Researcher: The target is an anti-sigma factor antagonist from Eubacteriales. The site spans its N-terminal strand, a neighbouring helix and the adjoining loops, and the binder is a nanobody.

Target sequence: MQITHESYEDRLVLHYCGELDHHAARQAMDYAENLAVLYPSVRFMLDLSGLTFMDSSGLAVVLNLYRILQRSGRTMAVYGCPKQPLRVFQAAGIPKIIPFEEEVTC

Starting nanobody: DVQLVESGGGLVQPGGSLRLSCAASGFISSISIMGWFRQAPGKEREFIGAIILSDGRTFYAVSVKGRFTISRDNSKNTLYLQMNSLRPEDTAVYYCAAIPKTYTVNQRSSFYWGQGTLVTVSS

Predicted structure:
């Protein structure tokens, strides 16, 4: 499980690659939360196109990050979500809360 | 690995100024963001400000905006925090931090931290 970030003038892009499961979830959350502290005035774009697997722990990572950003008035959207993770998100009703898009439109 | 060493802390009167330095060494090419945090006794670590190394944009916490300035040496190995109009509530241990562009799960740390430097603002 690997996370790469790219910063732009008005946004931060996070690229998630690999399996986002209970084994990786805490460390992935910690990294993203730390970035949220350091980028207090930009919107977040989560590129999930590199995910090969996700479970309910991965869902919690994404939802908790969204909640953190919401508390500071910032927005987040999910991009390029693969079929298997998308089914997990859809089953939990997450697309009703967080915007999902087909690909990153920087 | 990246190593960070802070310096420049000390005792200063209210209204005074200090400049903190953070010297970075090691695999510094892997770092995308550097920043400053502080921790007062009995309190949680507080974000102060950060600089994005690729374009020089800076961000500041509301508590220090207009009083503190982050800058970087053109050699790009030293981060500075210029602290002006210091107040007793600015008393804390100040930490430099560096964030890698890419994080791999099961690395020892997602952030690199310095040892901290104490700033005391007292009359």
């Amino acid at each position: 499980m690997q996370i790469t970030h790219e910063s732009y003038e008005d946004r931060l892009v996070l690229h998630y690659c690999g399996e986002l499961d209970h084994h990786a979830a805490r460390q992935a959350m910690d990294y993203a939360e730390n970035l949220a502290v350091l980028y207090p005035s930009v919107r977040f774009m989560l590129d999930l196109s590199g995910l090969t697997f996700m479970d309910s722990s991965g869902l919690a990572v994404v939802l908790n990050l969204y909640r953190i950003l919401q508390r500071s008035g910032r927005t987040m959207a999910v991009y390029g979500c693969p079929k298997q993770p998308l089914r997990v998100f859809q089953a939990a009703g997450i697309p009703k809360i967080i915007p999902f898009e087909e690909e990153v439109t920087c | 690995d990246v190593q960070l060493v802070e310096s420049g802390g000390g005792l200063v009167q209210p209204g005074g100024s200090l400049r903190l330095s953070c010297a970075a060494s090691g695999f510094i090419s892997s770092i995308s963001i550097m920043g400053w945090f502080r921790q007062a006794p009995g309190k949680e670590r507080e974000f102060i400000g950060a600089i994005i190394l690729s374009d020089g944009r800076t961000f500041y916490a509301v508590s220090v905006k207009g009083r503190f300035t982050i800058s970087r040496d053109n050699s790009k190995n030293t981060l500075y925090l210029q602290m002006n109009s210091l107040r007793p509530e600015d008393t804390a241990v100040y930490y430099c931090a560096a964030i890698p562009k890419t994080y791999t799960v099961n690395q020892r740390s997602s952030f690199y931290w310095g040892q901290g430097t104490l700033v005391t603002v007292s009359s």

Modeller: All structures and outcomes here are computed, so each verdict rests on prediction rather than an assay. Numbering runs sequentially along each chain, with no antibody scheme.

Researcher: The starting nanobody is the current lead. Its CDR3 residue K101 lies against target T4, and its backbone hydrogen-bonds to target H5 and Y31. Does K101P make it attach better?

Modeller: No, predicted binding is about as before. Proline gives up the T4 contact but keeps the backbone bonds, suggesting that the lysine side chain adds little.

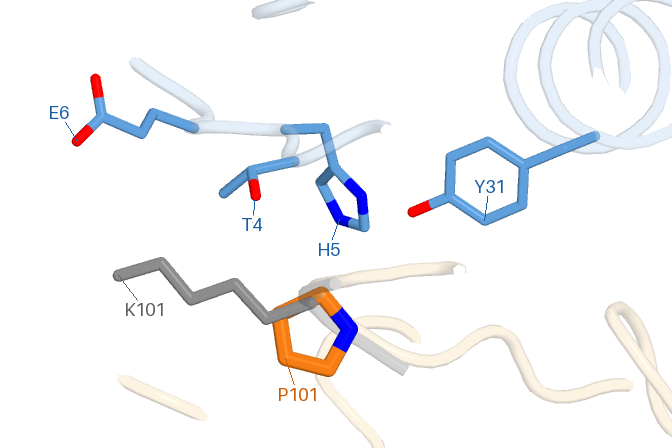
K101P beside target T4, H5 and Y31, with the old side chain gray, the new one orange and target residues blue. In every panel, a dashed line is a polar contact in that particular model; a bond that most other predictions lack is treated as absent in the text.

Researcher: In CDR3, I99 touches L35 and L38 on the target helix. True or false: I99W binds about as well as the current lead?

Modeller: False; it is predicted to bind far worse, with no reliable placement on the target. Tryptophan is probably too bulky for this space.

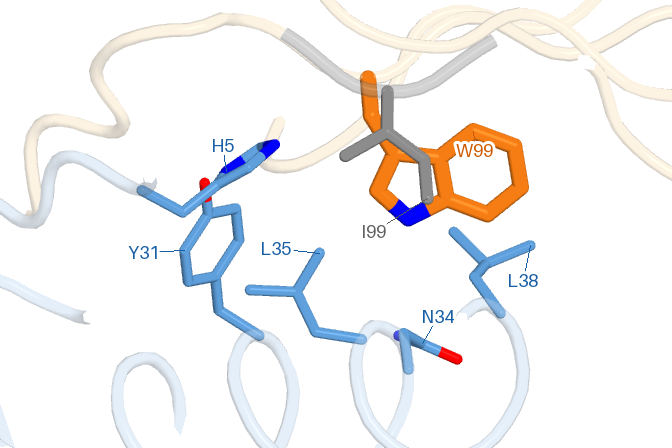
I99W near target Y31, L35 and L38.

Researcher: In CDR1, I33 rests on target H5 and Y39. What happens with I33V?

Modeller: Predicted binding stays level. The shorter valine loses H5 but still reaches Y39, which apparently suffices here.

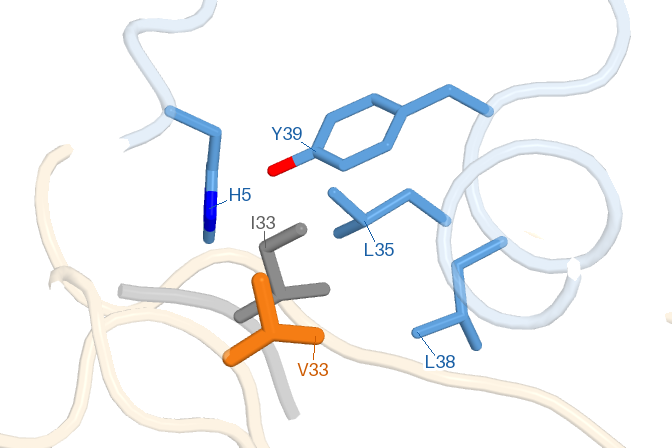
I33V near target H5, L38 and Y39.

Researcher: In CDR3, Y103 pairs its backbone with target I3, lies against target Q27 and Y31, and hydrogen-bonds to that glutamine. Does Y103M attach better?

Modeller: No, it is modelled about as before. Methionine keeps the pairing and touches target I3, Q27, A28 and Y31. Broader packing may offset the lost hydrogen bond.

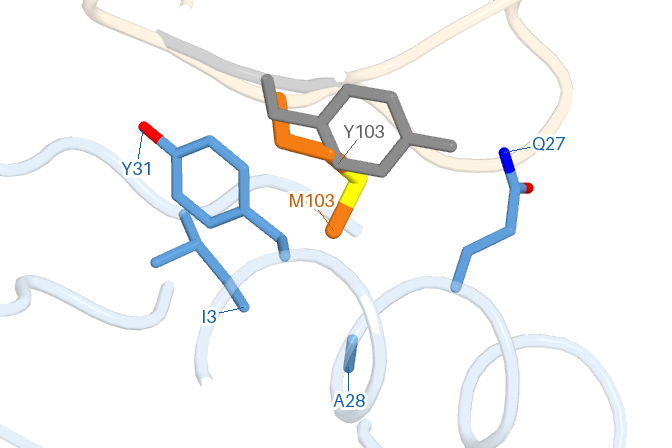
Y103M among target I3, Q27, A28 and Y31.

Researcher: Also in CDR3, T102 touches target Q2 and hydrogen-bonds to target T4, while F111 meets target N34 and L38. True or false: T102V/F111Y roughly matches the current lead?

Modeller: False; predicted binding is worse. Valine touches T4 without the bond, tyrosine bonds to N34 but leaves L38, and binder K101 loses its backbone bonds to target H5. Loosened strand pairing may be responsible, though neither edit can be singled out.

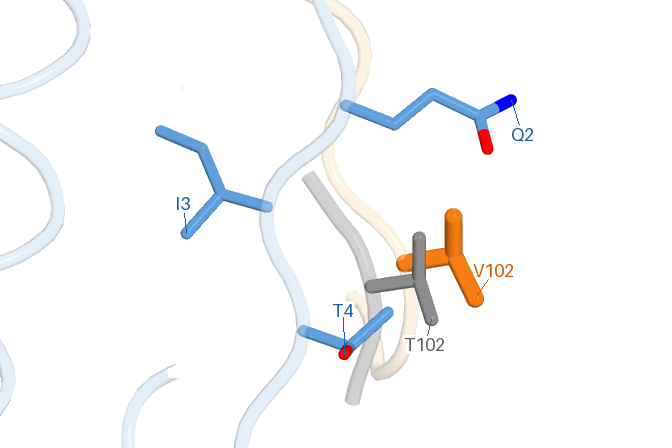
T102V beside target Q2, I3 and T4.

Researcher: What happens with K101P/Y103F, changing the lysine beside target T4 and the tyrosine bonded to target Q27?

Modeller: Binding is expected to deteriorate. Backbone pairing survives, but phenylalanine cannot form the Q27 bond, and binder position 101 loses its bond to target Y31. Both K101P and the hydroxyl-free Y103M are tolerated, so the cause may be phenylalanine's fit or the combination.

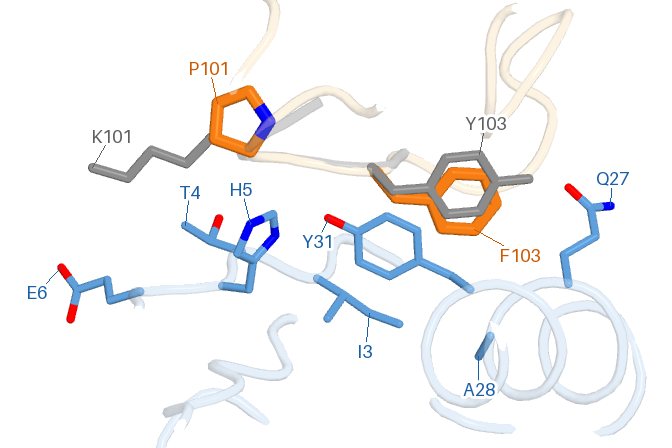
K101P/Y103F near target I3, H5, Q27 and Y31.

Researcher: I33V/K101P changes the isoleucine on target H5 and Y39 along with that same lysine. Does it attach better?

Modeller: No, it is predicted to attach less well. Valine now touches target L38, proline keeps only its backbone pairing with target H5, and binder F111 shifts from target L38 to Y31. Losses that are tolerable separately seem to add up.

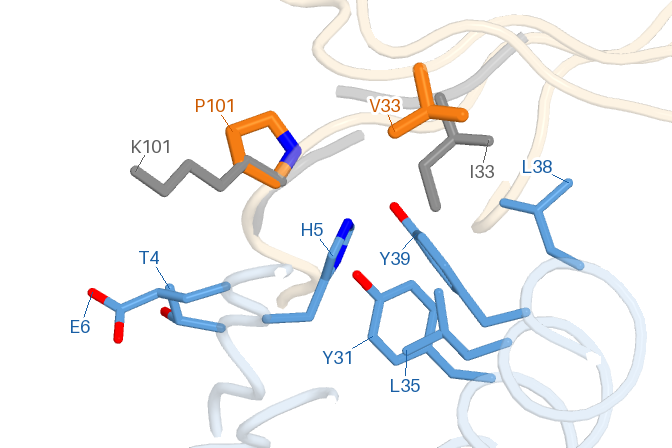
I33V/K101P near target H5, Y31, L38 and Y39.

Researcher: In CDR1, S32 hydrogen-bonds to target H5. True or false: S32M leaves binding about equal?

Modeller: False; computed binding is far worse, and no dependable complex emerges. Methionine removes the hydroxyl and probably crowds a spot suited to a small polar residue.

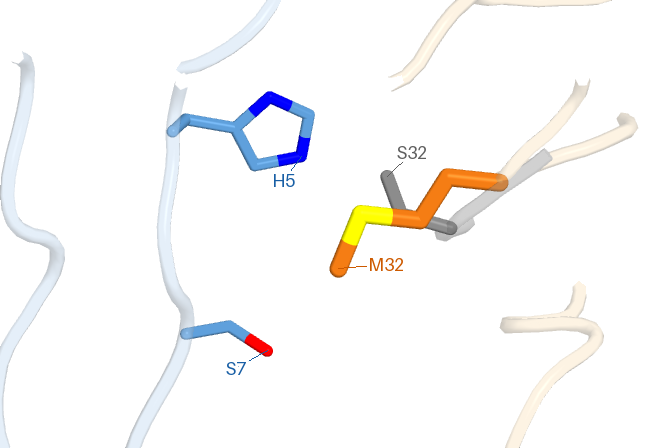
S32M beside target H5 and S7.

Researcher: What happens with Y103R, replacing the ring that lies against target Q27 and Y31?

Modeller: Predicted binding deteriorates sharply, leaving the binder's position uncertain. Since methionine is tolerated, the likely problem is placing a charge where nonpolar packing is needed.

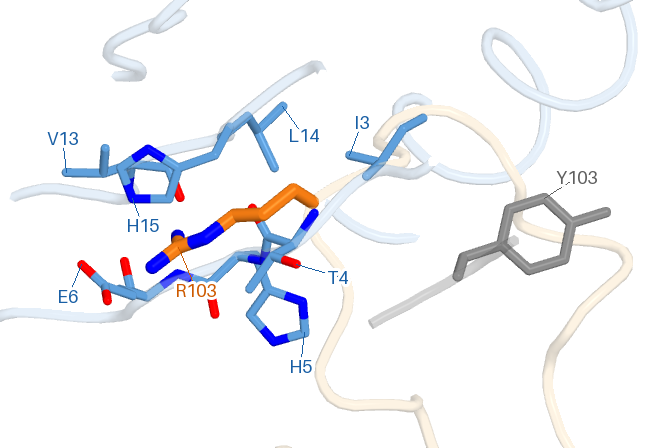
Y103R laid onto the earlier design's pose, with target I3, T4, H5 and L14.

Researcher: I99W/T102S alters the isoleucine on target L35 and L38 and the threonine bonded to target T4. Does it attach better?

Modeller: No, it is predicted to attach far less well, without a credible bound arrangement. I99W does the same alone, so its bulk is the likely cause, and serine's effect stays unknown.

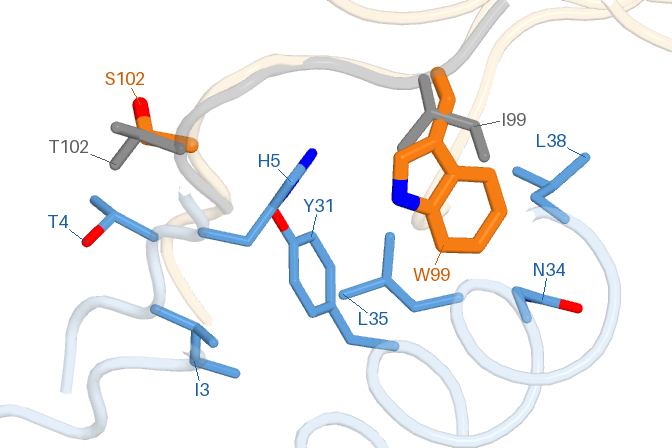
I99W/T102S near target T4, L35 and L38.

Researcher: In CDR3, S110 touches target Y31 and hydrogen-bonds to target N34. True or false: S110Y is on a par with the current lead?

Modeller: False; modelled binding is worse. Tyrosine keeps those partners and reaches target D30, while binder K101 loses a bond to target H5. The ring may displace the loop, though its own contacts do not explain the drop.

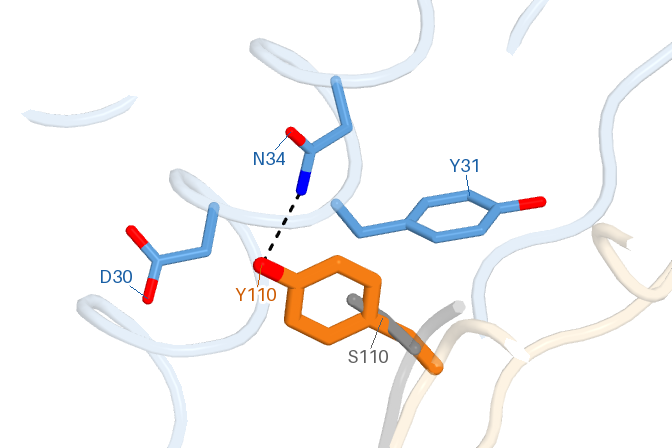
S110Y beside target D30, Y31 and N34.

Researcher: What happens with T102H, replacing the threonine that touches target Q2 and bonds to target T4?

Modeller: Binding is predicted to improve, and this becomes the current lead. Histidine rests on T4 without the hydrogen bond. Binder K101 loses some contact, but binder P100 gains packing against target Y31, as does binder Y103 against target I3. The loop may sit more snugly overall.

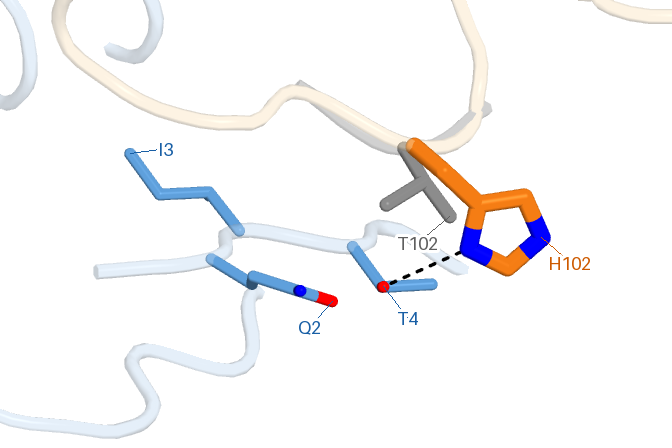
T102H beside target Q2, I3 and T4.

Researcher: In this lead's CDR3, N106 hydrogen-bonds to target Q27 through both backbone and side chain. Does N106T attach better?

Modeller: No, predicted attachment is weaker. Threonine only grazes Q27, and binder P100 loses its packing against target Y31. The branched side chain may unsettle the loop without enough compensation for the lost bonds.

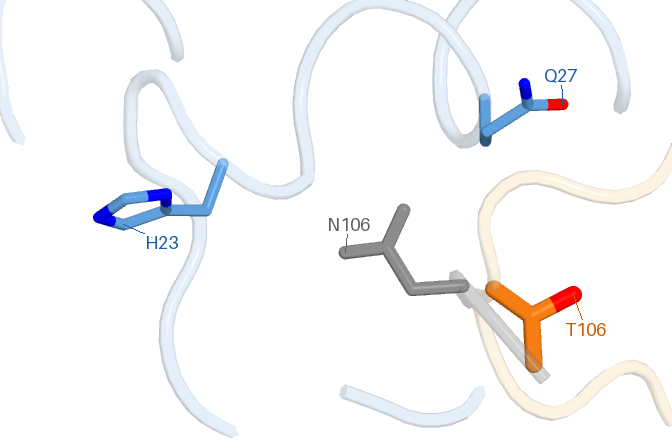
N106T near target H23 and Q27.

Researcher: In the current lead, R57 of CDR2 leans on target Y39 and hydrogen-bonds to it. True or false: R57V binds about equally?

Modeller: False; it is expected to bind far worse, and its placement is unreliable. Valine probably lacks the reach and hydrogen-bond donors that this edge of the site needs.

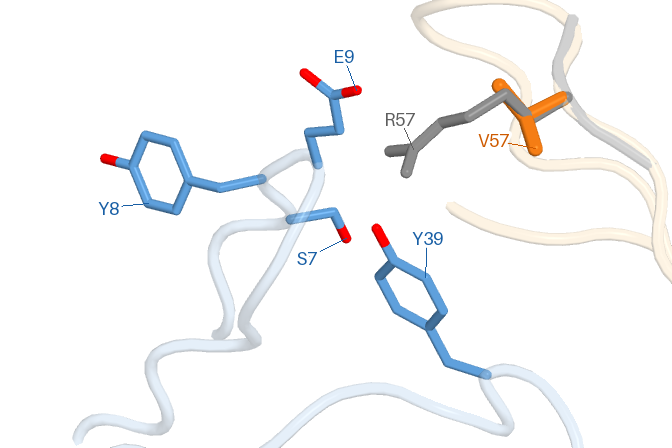
R57V laid onto the earlier design's pose, with target Y8, E9 and Y39.

Researcher: In CDR3, V105 pairs its backbone with target M1 and touches target M1, A24 and Q27, while binder N106 bonds to that glutamine. What happens with V105T/N106D?

Modeller: Computed binding stays level, so the lead is unchanged. Aspartate makes no lasting contact, but threonine preserves valine's contacts and adds a hydrogen bond to the target M1 backbone. Gain and loss may cancel.

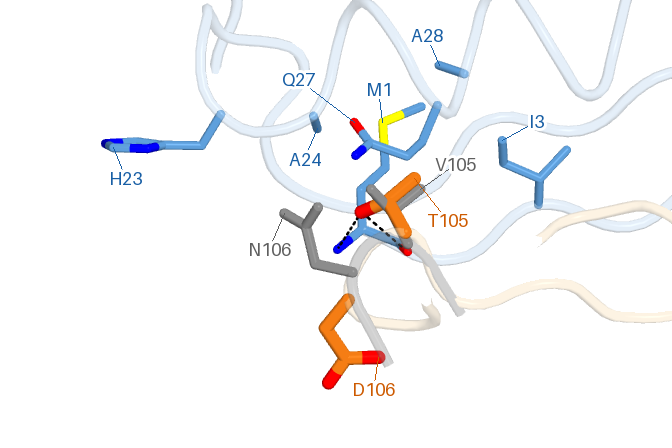
V105T/N106D near target M1, A24 and Q27.

Researcher: Binder I99 now touches target Y31, N34, L35 and L38, and binder H102 rests on target T4. Does I99P/H102T attach better?

Modeller: Yes, it is predicted to attach better and becomes the current lead. Proline meets target H5, L35 and L38, while threonine regains target Q2 and the T4 bond. With position 102 restored, I99P alone accounts for the advantage over the start. Its compact ring may stiffen the loop while still covering the leucines.

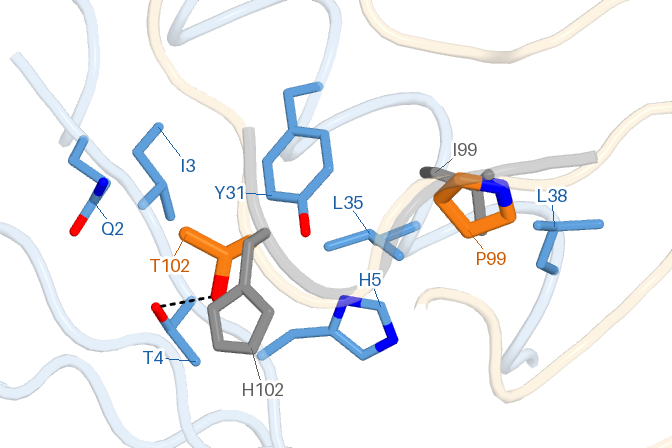
I99P/H102T near target Q2, T4, H5, L35 and L38.

Researcher: Binder F111 still lies against target N34 and L38. True or false: adding F111I leaves binding about equal?

Modeller: False; predicted binding is better, and the edit is kept. Isoleucine touches only N34, but binder F59 gains target Y39 and V42, and binder S110 bonds to target N34, although binder P99 leaves target H5. The smaller side chain may let the surrounding interface settle.

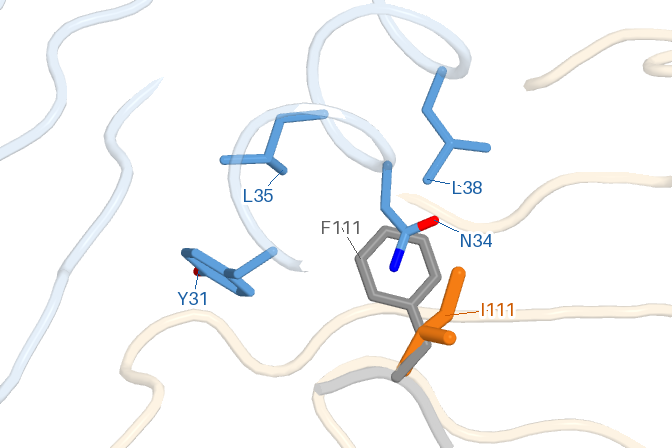
F111I near target Y31, N34 and L38.

Researcher: Which design ranks highest across these rounds?

Modeller: The one carrying I99P/F111I, predicted to bind far better than the start, with a confidently modelled interface.

Its sequence: DVQLVESGGGLVQPGGSLRLSCAASGFISSISIMGWFRQAPGKEREFIGAIILSDGRTFYAVSVKGRFTISRDNSKNTLYLQMNSLRPEDTAVYYCAAPPKTYTVNQRSSIYWGQGTLVTVSS

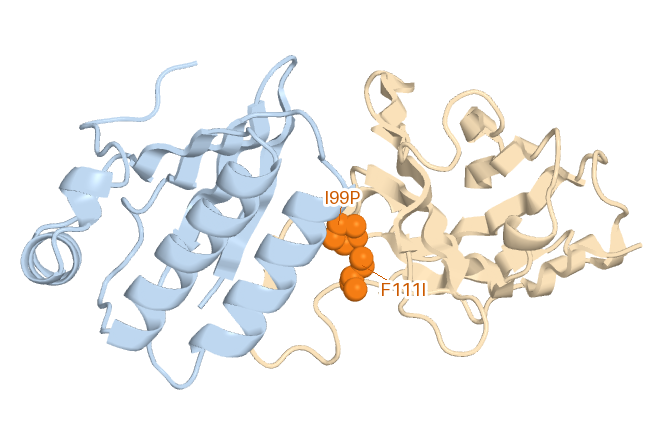
The whole complex, with the target pale blue, the binder pale orange and the I99P/F111I side chains as orange spheres.

Researcher: What does this target want from a binder?

Modeller: The predictions favor a CDR3 that runs along the target's first strand, with the backbones of binder 101, 103 and 105 paired to target H5, I3 and M1. Binder F37, F47 and F59 cover the hydrophobic stretch around target V37 to P40, though no round varies them.

Against the helix, they favor proline at binder 99, isoleucine at 111, small polar serine at 110, and tyrosine or methionine at 103. Elsewhere they favor binder S32 bonding to target H5, binder N106 bonding to target Q27, and the long binder R57 reaching the backbone of target Y8 and E9. At binder 102, histidine outranks threonine in the starting design but is untested alongside P99.

They disfavor bulky replacements at binder 32, 99 and 110, arginine at 103, valine at 57 and threonine at 106. They also warn against assuming that edits tolerated singly, such as I33V and K101P, are tolerated together.